Our target was the transcription elongation factor GreAB from a Lentisphaerota bacterium.

Target sequence: MAEILISREDCLRIEKAIAEQRSRHAGRDRDDLVRLEGELNRAKKVAVEDLSADVVALDREVTMIDLEDNSEETYRLVLPGQADVSRLRISVLAPIGAALLGYREGDQVEWPVPGGLRRLRIKRVTRPTVSAVGEGG

Starting nanobody, numbered sequentially along the chain: EVKLVESGGGLVQPGGSLRLSCAASGSDFYLFTMGWYRQTPGKQRDLVADINLRGFTNYGDSVKGRFTISRDNTKNTVYLQMNSLKPEDTAVYYCYGSDAFDQEYWGQGTQVTVSS

Backbone model:
């Protein structure tokens, strides 16, 4: 199992989010969150400035290619309270978000769907764009 | 758009059995978790059972050993086998699902009544 990369700050933020999710769903133990906690425990933790630009991380955008039909989709990974699927902001705790966290450009993710497996390749990771308030000013 | 359609509810005597079905249509991403909640008047919805795409199951304490959840991924359908039914199992049963983006979907509910 590949070692993932994460900043120390993001690791703490995600661990807090997992704890909050469990309190909202008391008595429910999601298999994918247990796996994510294990991955975070084993992750290589670095300073935020040392986290490679090609790593999927909180507040970064990830562009994925569907290897079957070559379609592309771009998502921003966010904490659960910021999730908005209509704006392509996915929670790091959602199943697809947990599957992507800490992997790099070029990596593949396999996702079971009715009728088979969906194979996605991480094409590009980009840092968030800082938007100037009052465009033109 | 994902839609959940329940079937199989009805009236049954104590000690009897029912089998609920819930079919999902619309498949942008795979439904990661499917399952059932139930609600009696004046109470919150309680987890009955759920099952993820890998077969990991969770059951509410009051139904463990009596209810069995299963899914048929080729039909995008979840089933709840309810055995040894008790009057306390009387409720509206709601099919529930969540997708890979953790969006939640709910059916309209089906009534299960356990009485003699």
């Amino acid at each position: 199992m590949a070692e993932i990369l994460i900043s120390r700050e993001d690791c703490l933020r995600i661990e807090k989010a997992i704890a909050e999710q469990r309190s909202r769903h008391a008595g429910r133990d999601r298999d994918d969150l247990v796996r994510l906690e294990g991955e975070l425990n084993r992750a290589k933790k670095v300073a935020v400035e040392d986290l490679s630009a090609d790593v999927v991380a909180l507040d970064r955008e990830v562009t994925m290619i569907d290897l079957e039909d070559n379609s592309e989709e771009t998502y921003r990974l966010v904490l659960p309270g910021q999730a908005d699927v209509s704006r392509l902001r996915i929670s790091v705790l959602a199943p697809i978000g947990a599957a992507l966290l800490g992997y790099r450009e070029g990596d593949q993710v396999e996702w079971p769907v009715p009728g088979g497996l969906r194979r996605l390749r991480i094409k590009r990771v980009t840092r968030p764009t800082v938007s100037a308030v009052g465009e033109g000013g | 758009e994902v839609k959940l359609v329940e079937s199989g509810g009805g009236l049954v005597q104590p000690g009897g059995s029912l089998r609920l079905s819930c079919a999902a249509s619309g498949s942008d991403f795979y439904l990661f978790t499917m399952g059932w909640y139930r609600q009696t008047p004046g109470k919150q919805r309680d987890l009955v059972a759920d099952i993820n795409l890998r077969g990991f199951t969770n059951y509410g304490d009051s139904v463990k050993g009596r209810f069995t959840i299963s899914r048929d991924n080729t039909k995008n359908t979840v089933y709840l086998q309810m055995n040894s039914l008790k009057p306390e199992d009387t409720a509206v049963y709601y099919c529930y699902g969540s997708d890979a983006f953790d969006q939640e979907y709910w059916g309209q509910g089906t009534q299960v009544t356990v009485s003699s």

Every structure and outcome here came from computation, and none was measured at the bench.

## Position 53 in CDR2

Here's what L53G did to this binder: it sharply lowered the predicted affinity. Leu53 had rested against the target's Pro112, and with glycine there, the complex could no longer be modelled reliably. Glycine offers no side chain and frees up the backbone, so we may have lost both a hydrophobic contact and some loop shape. The starting nanobody remained our working design.

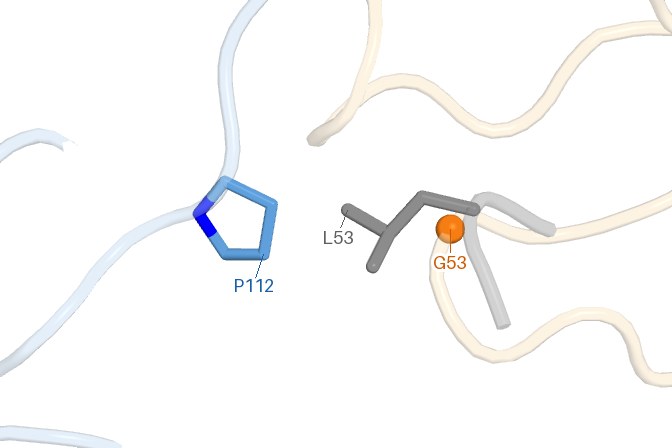
L53G laid onto the earlier pose near target Pro112, with the old side chain in gray, the new in orange and target residues in blue. Here and below, any dashes link polar atoms that lie close in one sampled model; some don't hold up in repeat predictions, and the text doesn't count them.

## Positions 32, 101 and 102

The predicted grip of the F32K+F101V+D102W variant loosened drastically, and no dependable binding arrangement emerged. Consider what those residues had been doing. In CDR1, Phe32 lay against the target's Asp32, Pro95 and Trp111. In CDR3, Phe101 covered the target's Tyr75, Val85, Ile90 and Ile96, while Asp102 formed a salt bridge with its Arg30. Burying a charge, shrinking a hydrophobic side chain or removing a salt bridge could each have hurt, and we couldn't tell which did.

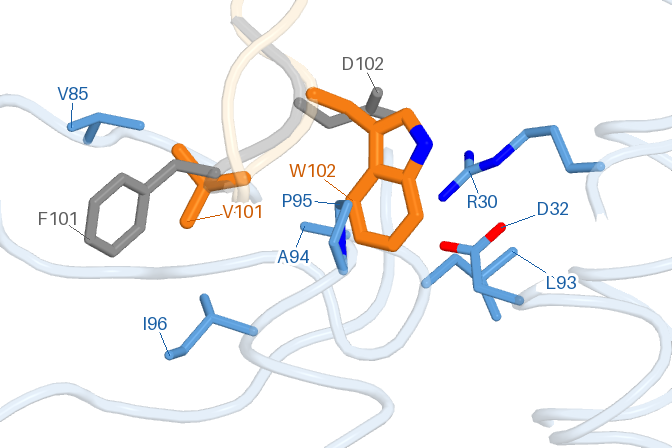
D102W and F101V laid onto the earlier pose, near target Arg30, Val85, Ala94 and Ile96.

## Positions 58, 96 and 100

Next came N58Q+Y96W+A100L, and predicted affinity for the target improved. In CDR2, Asn58 had only grazed the target's Asp29, whereas glutamine packed against it and hydrogen-bonded to its backbone. In CDR3, Trp96 still leaned on the target's Arg28, though without the hydrogen bond tyrosine had made.

Leu100 kept alanine's backbone hydrogen bond to the target's Ile96 and its contact with Trp111, but in this model no longer packed on Ile96. Larger nonpolar side chains may have filled the interface better, although no single replacement could take the credit. This became the working design.

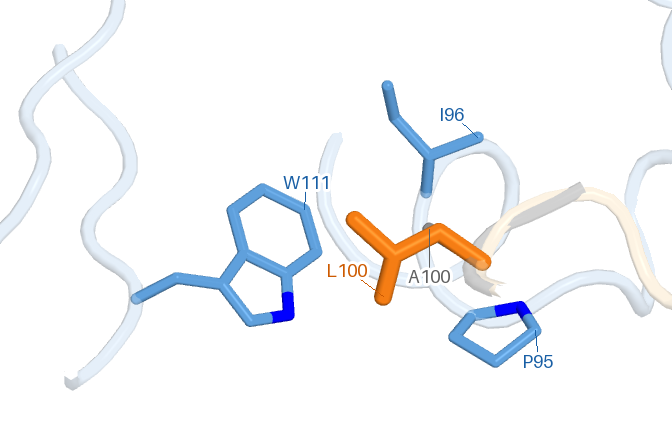
A100L beside target Pro95, Ile96 and Trp111.

## Position 103 in CDR3

Honestly, the Q103R mutant looked like a big step backward in the prediction. Gln103 had touched the target's Val85, and with arginine the nanobody found no convincing placement. A long, charged side chain may be a poor neighbor for that valine, but without a structure to trust, this was a guess. We kept glutamine.

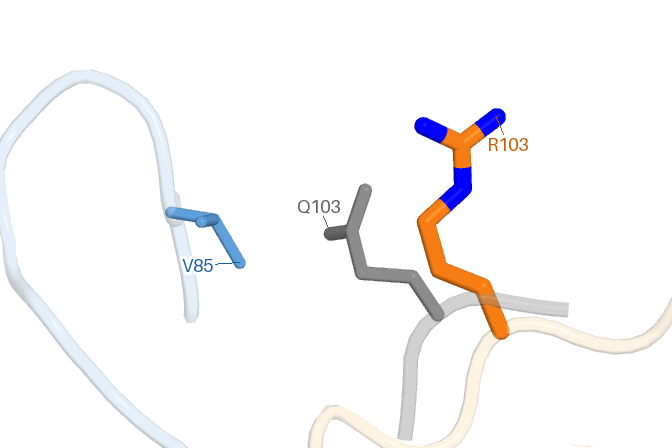
Q103R beside target Val85.

## A ring at position 53

What did L53F do to this binder? It lowered the predicted affinity. In the working design, Leu53 touched both Trp111 and Pro112 of the target, while phenylalanine held on to the tryptophan alone. Both side chains are hydrophobic, so the difference was probably shape, with branched leucine fitting better than a flat ring. Leucine stayed.

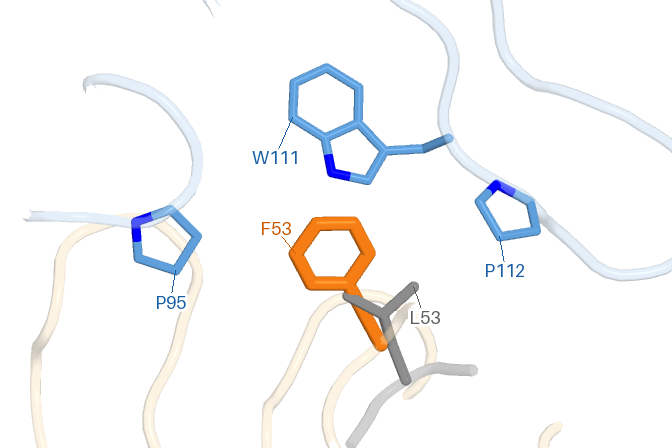
L53F near target Pro95, Trp111 and Pro112.

## Position 30 in CDR1

With Y30L, the modelled grip on the target tightened. Tyr30 had packed against the target's Val113 and Pro114. Leucine kept those contacts, added Pro112, and formed a backbone-to-backbone hydrogen bond with that proline.

Now notice the neighbors. The binder's Phe29 picked up the target's Trp111 and Arg118, and its Phe32 picked up the target's Asp32, although framework Leu47 lost touch with the target's Arg28. The smaller side chain seems to have let CDR1 settle closer. We carried Y30L forward.

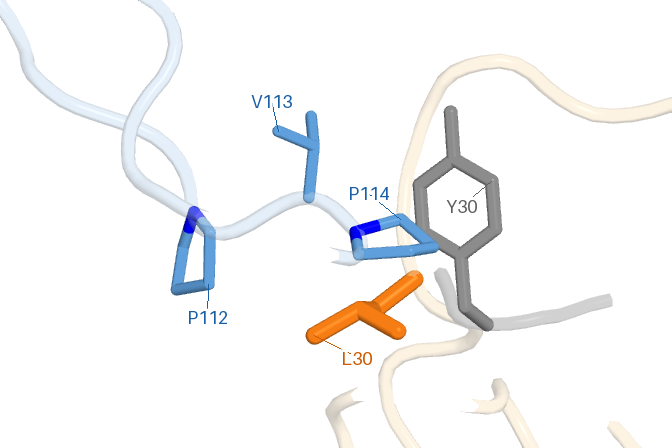
Y30L against target Pro112, Val113 and Pro114.

## Position 58 in CDR2

Then came Q58N, restoring the original residue, and computed affinity improved. At this stage Gln58 was only packing on the target's Asp29. Asparagine, one carbon shorter, touched both Arg28 and Asp29 and hydrogen-bonded to the Asp29 backbone, so its reach apparently suited this loop better.

Asn58 joined the working design. This also suggested that the earlier triple replacement owed its gain to Y96W, A100L or both, though the binder had changed in between.

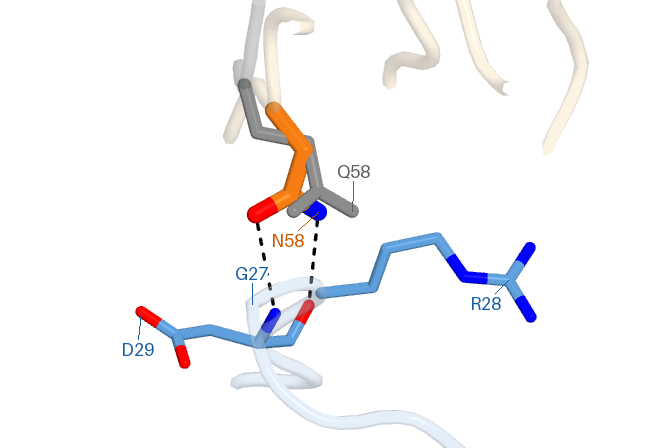
Q58N beside target Gly27, Arg28 and Asp29.

## Positions 30, 32 and 101

Frankly, the L30Q+F32Y+F101R mutant looked like a major setback for predicted binding. The whole binder shifted. Gln30 lost the packing and backbone hydrogen bond at the target's Pro112, and Tyr32 kept only the target's Pro95. Arg101 gained a hydrogen bond to the target's Tyr75 and contact with Val85, but let go of Ile96. The binder's Phe29 and Gln103 lost their contacts too.

Each replacement put a polar group on a largely nonpolar surface, which plausibly cost more than the new bond repaid. We couldn't apportion the damage, and kept none of them.

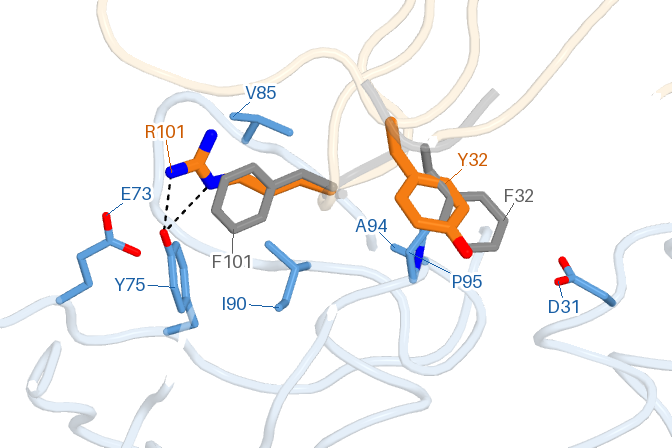
F101R and F32Y among target residues including Tyr75, Val85, Ile90 and Pro95.

## Position 50 in CDR2

Here's what D50Q did: it reduced the expected affinity. Asp50, salt-bridged to the target's Arg28 in the starting design, was by now just brushing it, and glutamine just brushed the target's Asp29 instead. Meanwhile, the binder's Asn58 lost its Arg28 contact and its hydrogen bond to the Asp29 backbone. The negative charge may have helped hold that target loop in place, and we retained it.

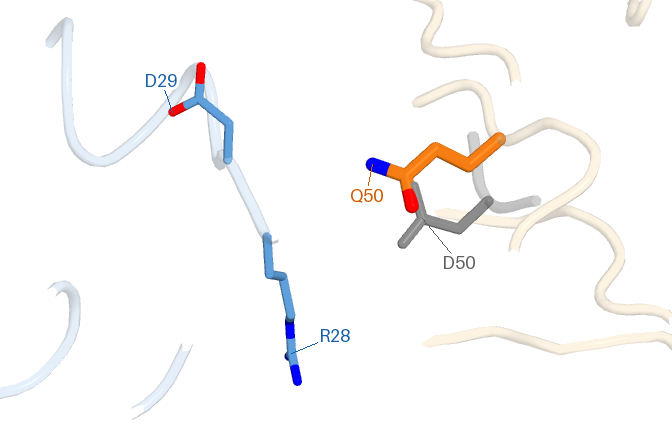
D50Q near target Arg28 and Asp29.

## Positions 32, 52 and 99

The grip of the F32I+N52S+D99L variant was predicted to loosen severely, and the model gave no trustworthy complex. These replacements removed the Phe32 ring from the target's Pro95 and Trp111, shortened Asn52, which had hydrogen-bonded to the target's Asp31, and made Asp99, at the fringe of the target's Pro95, hydrophobic. Any of them might have been responsible, and the working design stood.

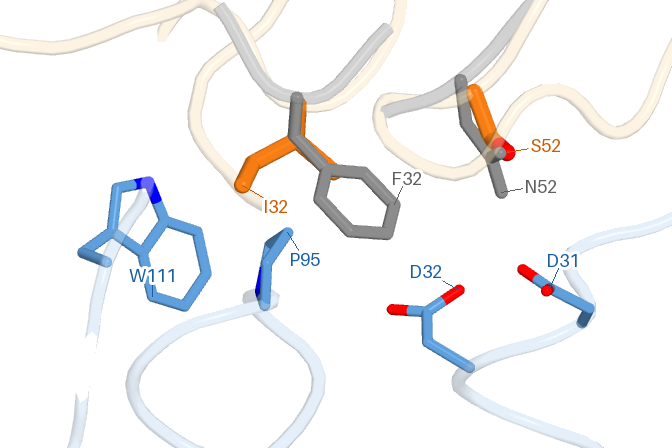
F32I and N52S laid onto the earlier pose, near target Asp31, Asp32, Pro95 and Trp111.

## Position 99 in CDR3

For D99G, predicted affinity worsened greatly. Aspartate and glycine alike made only glancing contact with the target's Pro95, and the one loss was between the binder's Gln103 and the target's Val85. The contacts hardly explained so large a drop. Perhaps Asp99 supported the shape of CDR3, so it stayed.

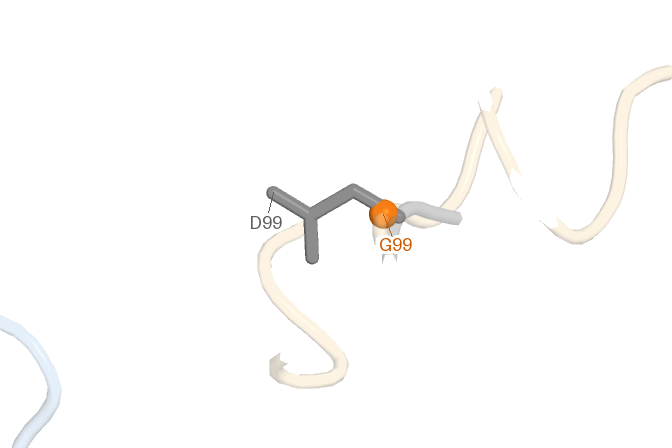
D99G, with no target residue close enough to be drawn.

## A longer side chain at position 50

Honestly, the D50E mutant looked like a wash in the prediction. Glutamate reached far enough to form a salt bridge with the target's Arg28, which aspartate was only skimming, yet this brought no clear gain. Taken with the glutamine result, that suggested the charge mattered more than the exact contact. We stayed with Asp50.

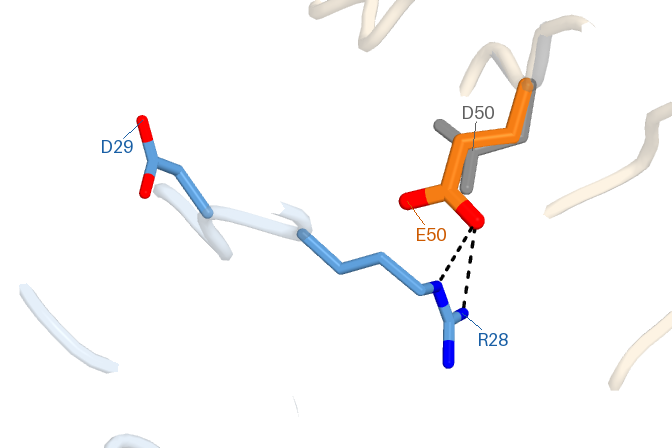
D50E near target Arg28 and Asp29.

## Position 32 in CDR1

And what did F32M do? It weakened the predicted binding. Methionine preserved the packing on the target's Pro95 and Trp111 but lost its Asp32. A flexible hydrophobic chain could apparently do only part of the job of a broad, rigid ring. Phe32 remained in the working design.

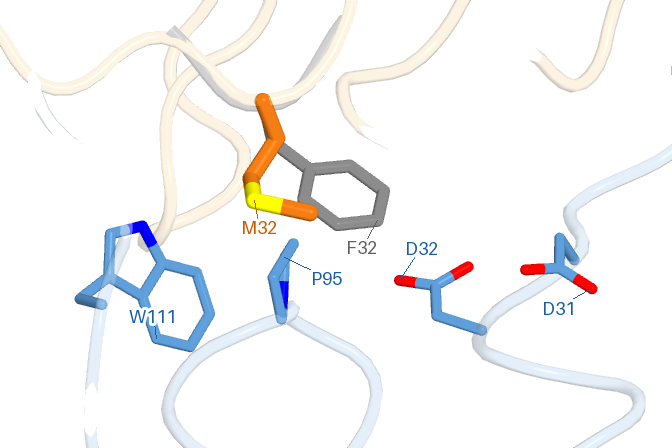
F32M among target Asp31, Asp32, Pro95 and Trp111.

## A hydroxyl at position 30

The modelled grip of the L30S variant slackened dramatically. Leucine had lain along the target's Pro112, Val113 and Pro114, and serine made no lasting contact, even through its backbone. The binder's Phe29 and Phe32 also gave up the contacts they had gained with Y30L. So being smaller than tyrosine wasn't enough, and this site seemed to need hydrophobic bulk to seat the loop. We kept leucine.

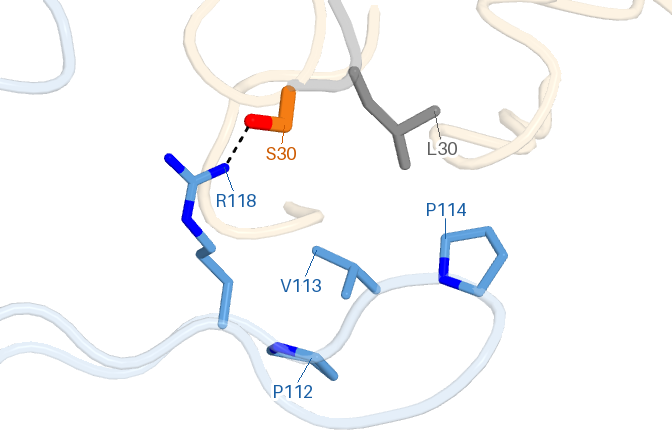
L30S near target Pro112, Val113, Pro114 and Arg118.

## A longer side chain at position 99

On to D99E, where computed affinity worsened steeply. Asp99 had scarcely met the target's Pro95, yet with glutamate no reliable binding geometry appeared. The charge was unchanged, so charge alone couldn't be the requirement. Together with the glycine result, this hinted at a structural role for aspartate that the target contacts didn't reveal. Asp99 stayed.

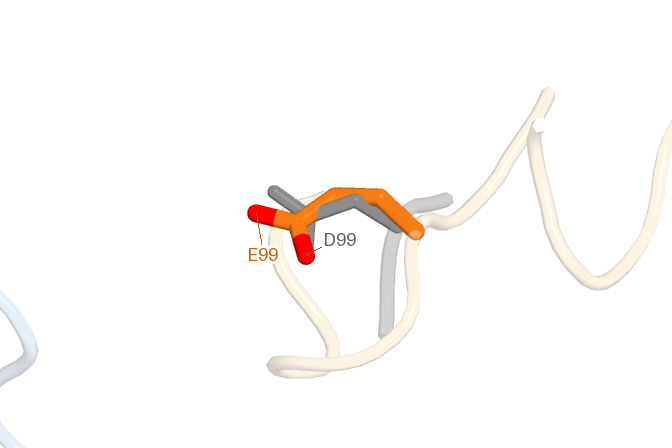
D99E, with no target residue near enough to be shown.

## Position 52 in CDR2

Plainly put, the N52W mutant looked like a long step backward for predicted affinity. Asn52 had hydrogen-bonded to the target's Asp31. Tryptophan spread across the target's Asp29, Arg30 and Asp31 but lost that bond, and the binder's Asn58 lost its hydrogen bond and its contact with the target's Arg28. A bulky ring probably crowded this charged loop, so we kept asparagine.

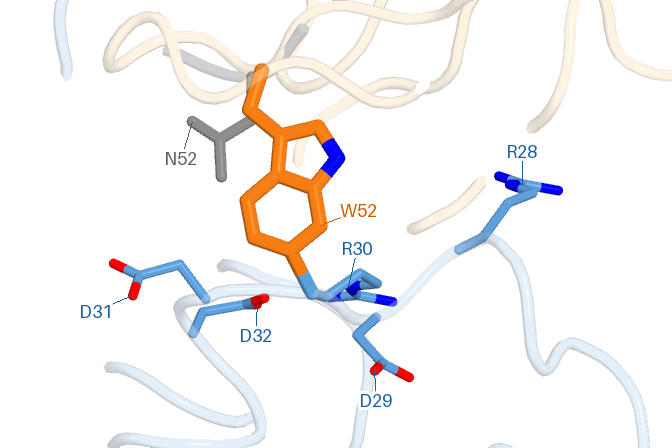
N52W beside the target stretch from Arg28 to Asp32.

## Position 102 in CDR3

Here's what D102E did to this binder: it left the predicted affinity about where it was. Glutamate reproduced aspartate's salt bridge to the target's Arg30 and its packing on Ala94, although the binder's Gln103 slipped off the target's Val85. A flexible arginine partner can presumably accommodate either acid. With nothing gained, we retained Asp102.

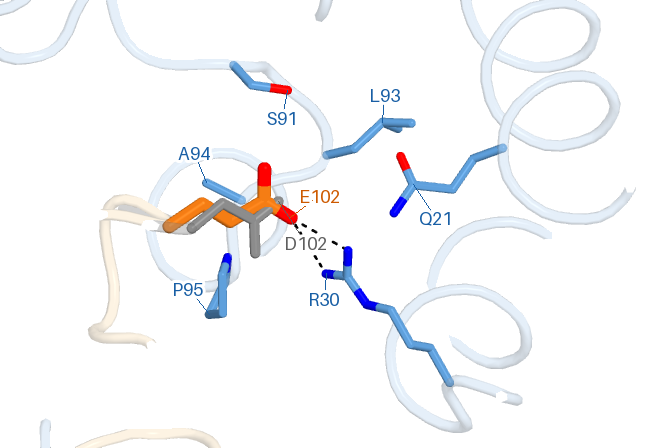
D102E near target residues including Arg30, Leu93, Ala94 and Pro95.

## Position 53 alongside Leu30

When L53F was made in the current working design, the predicted grip loosened substantially, more than it had before. Phenylalanine touched the target's Pro112 just as leucine did, but the binder's Leu30 lost its backbone hydrogen bond to that proline, and its Phe32 lost the target's Trp111. The ring seems to have disturbed CDR1, which shared this patch. Leu53 stayed.

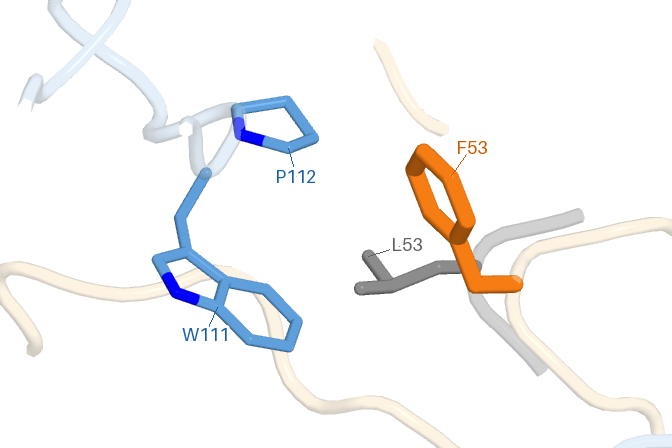
L53F beside target Trp111 and Pro112.

## What the predictions favored

The best design overall carried Y30L+Y96W+A100L. It was predicted to bind far better than the starting nanobody, with a confidently modelled interface.

Final sequence: EVKLVESGGGLVQPGGSLRLSCAASGSDFLLFTMGWYRQTPGKQRDLVADINLRGFTNYGDSVKGRFTISRDNTKNTVYLQMNSLKPEDTAVYYCWGSDLFDQEYWGQGTQVTVSS

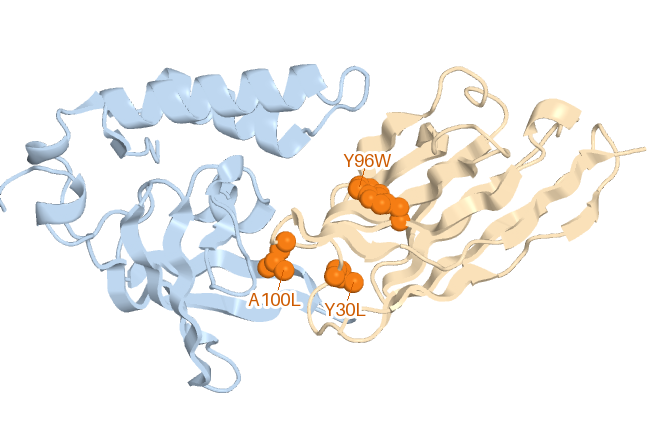
The whole final complex, with the target in pale blue, the binder in pale orange and the side chains that differ from the start as orange spheres.

So what did this target want? Along its stretch from Trp111 to Pro114, the predictions favored well-fitted hydrophobic side chains: leucine at binder positions 30 and 53, and phenylalanine at 32, with Phe29 alongside. In CDR3, Leu100 packed on the target's Ile96 and Trp111 and hydrogen-bonded to the Ile96 backbone, while Phe101 covered its Tyr75, Ile90 and Ile96. Neither position was tested alone, nor was Trp96.

Around the target's charged loop, from Arg28 to Asp31, the predictions favored compact polar residues and complementary charge: asparagine at binder positions 52 and 58, and either acid at 50 and 102. They also favored keeping the binder's Asp99 and Gln103, despite their modest contacts.

They argued against stripping down the binder's hydrophobic side chains or making them polar, putting large rings at 52 or 53, neutralizing position 50, and placing arginine at 103. Above all, they favored replacements that left their neighbors well seated, since a new contact was of little use when it cost the binder its backbone hydrogen bonds to the target's Pro112 or Asp29.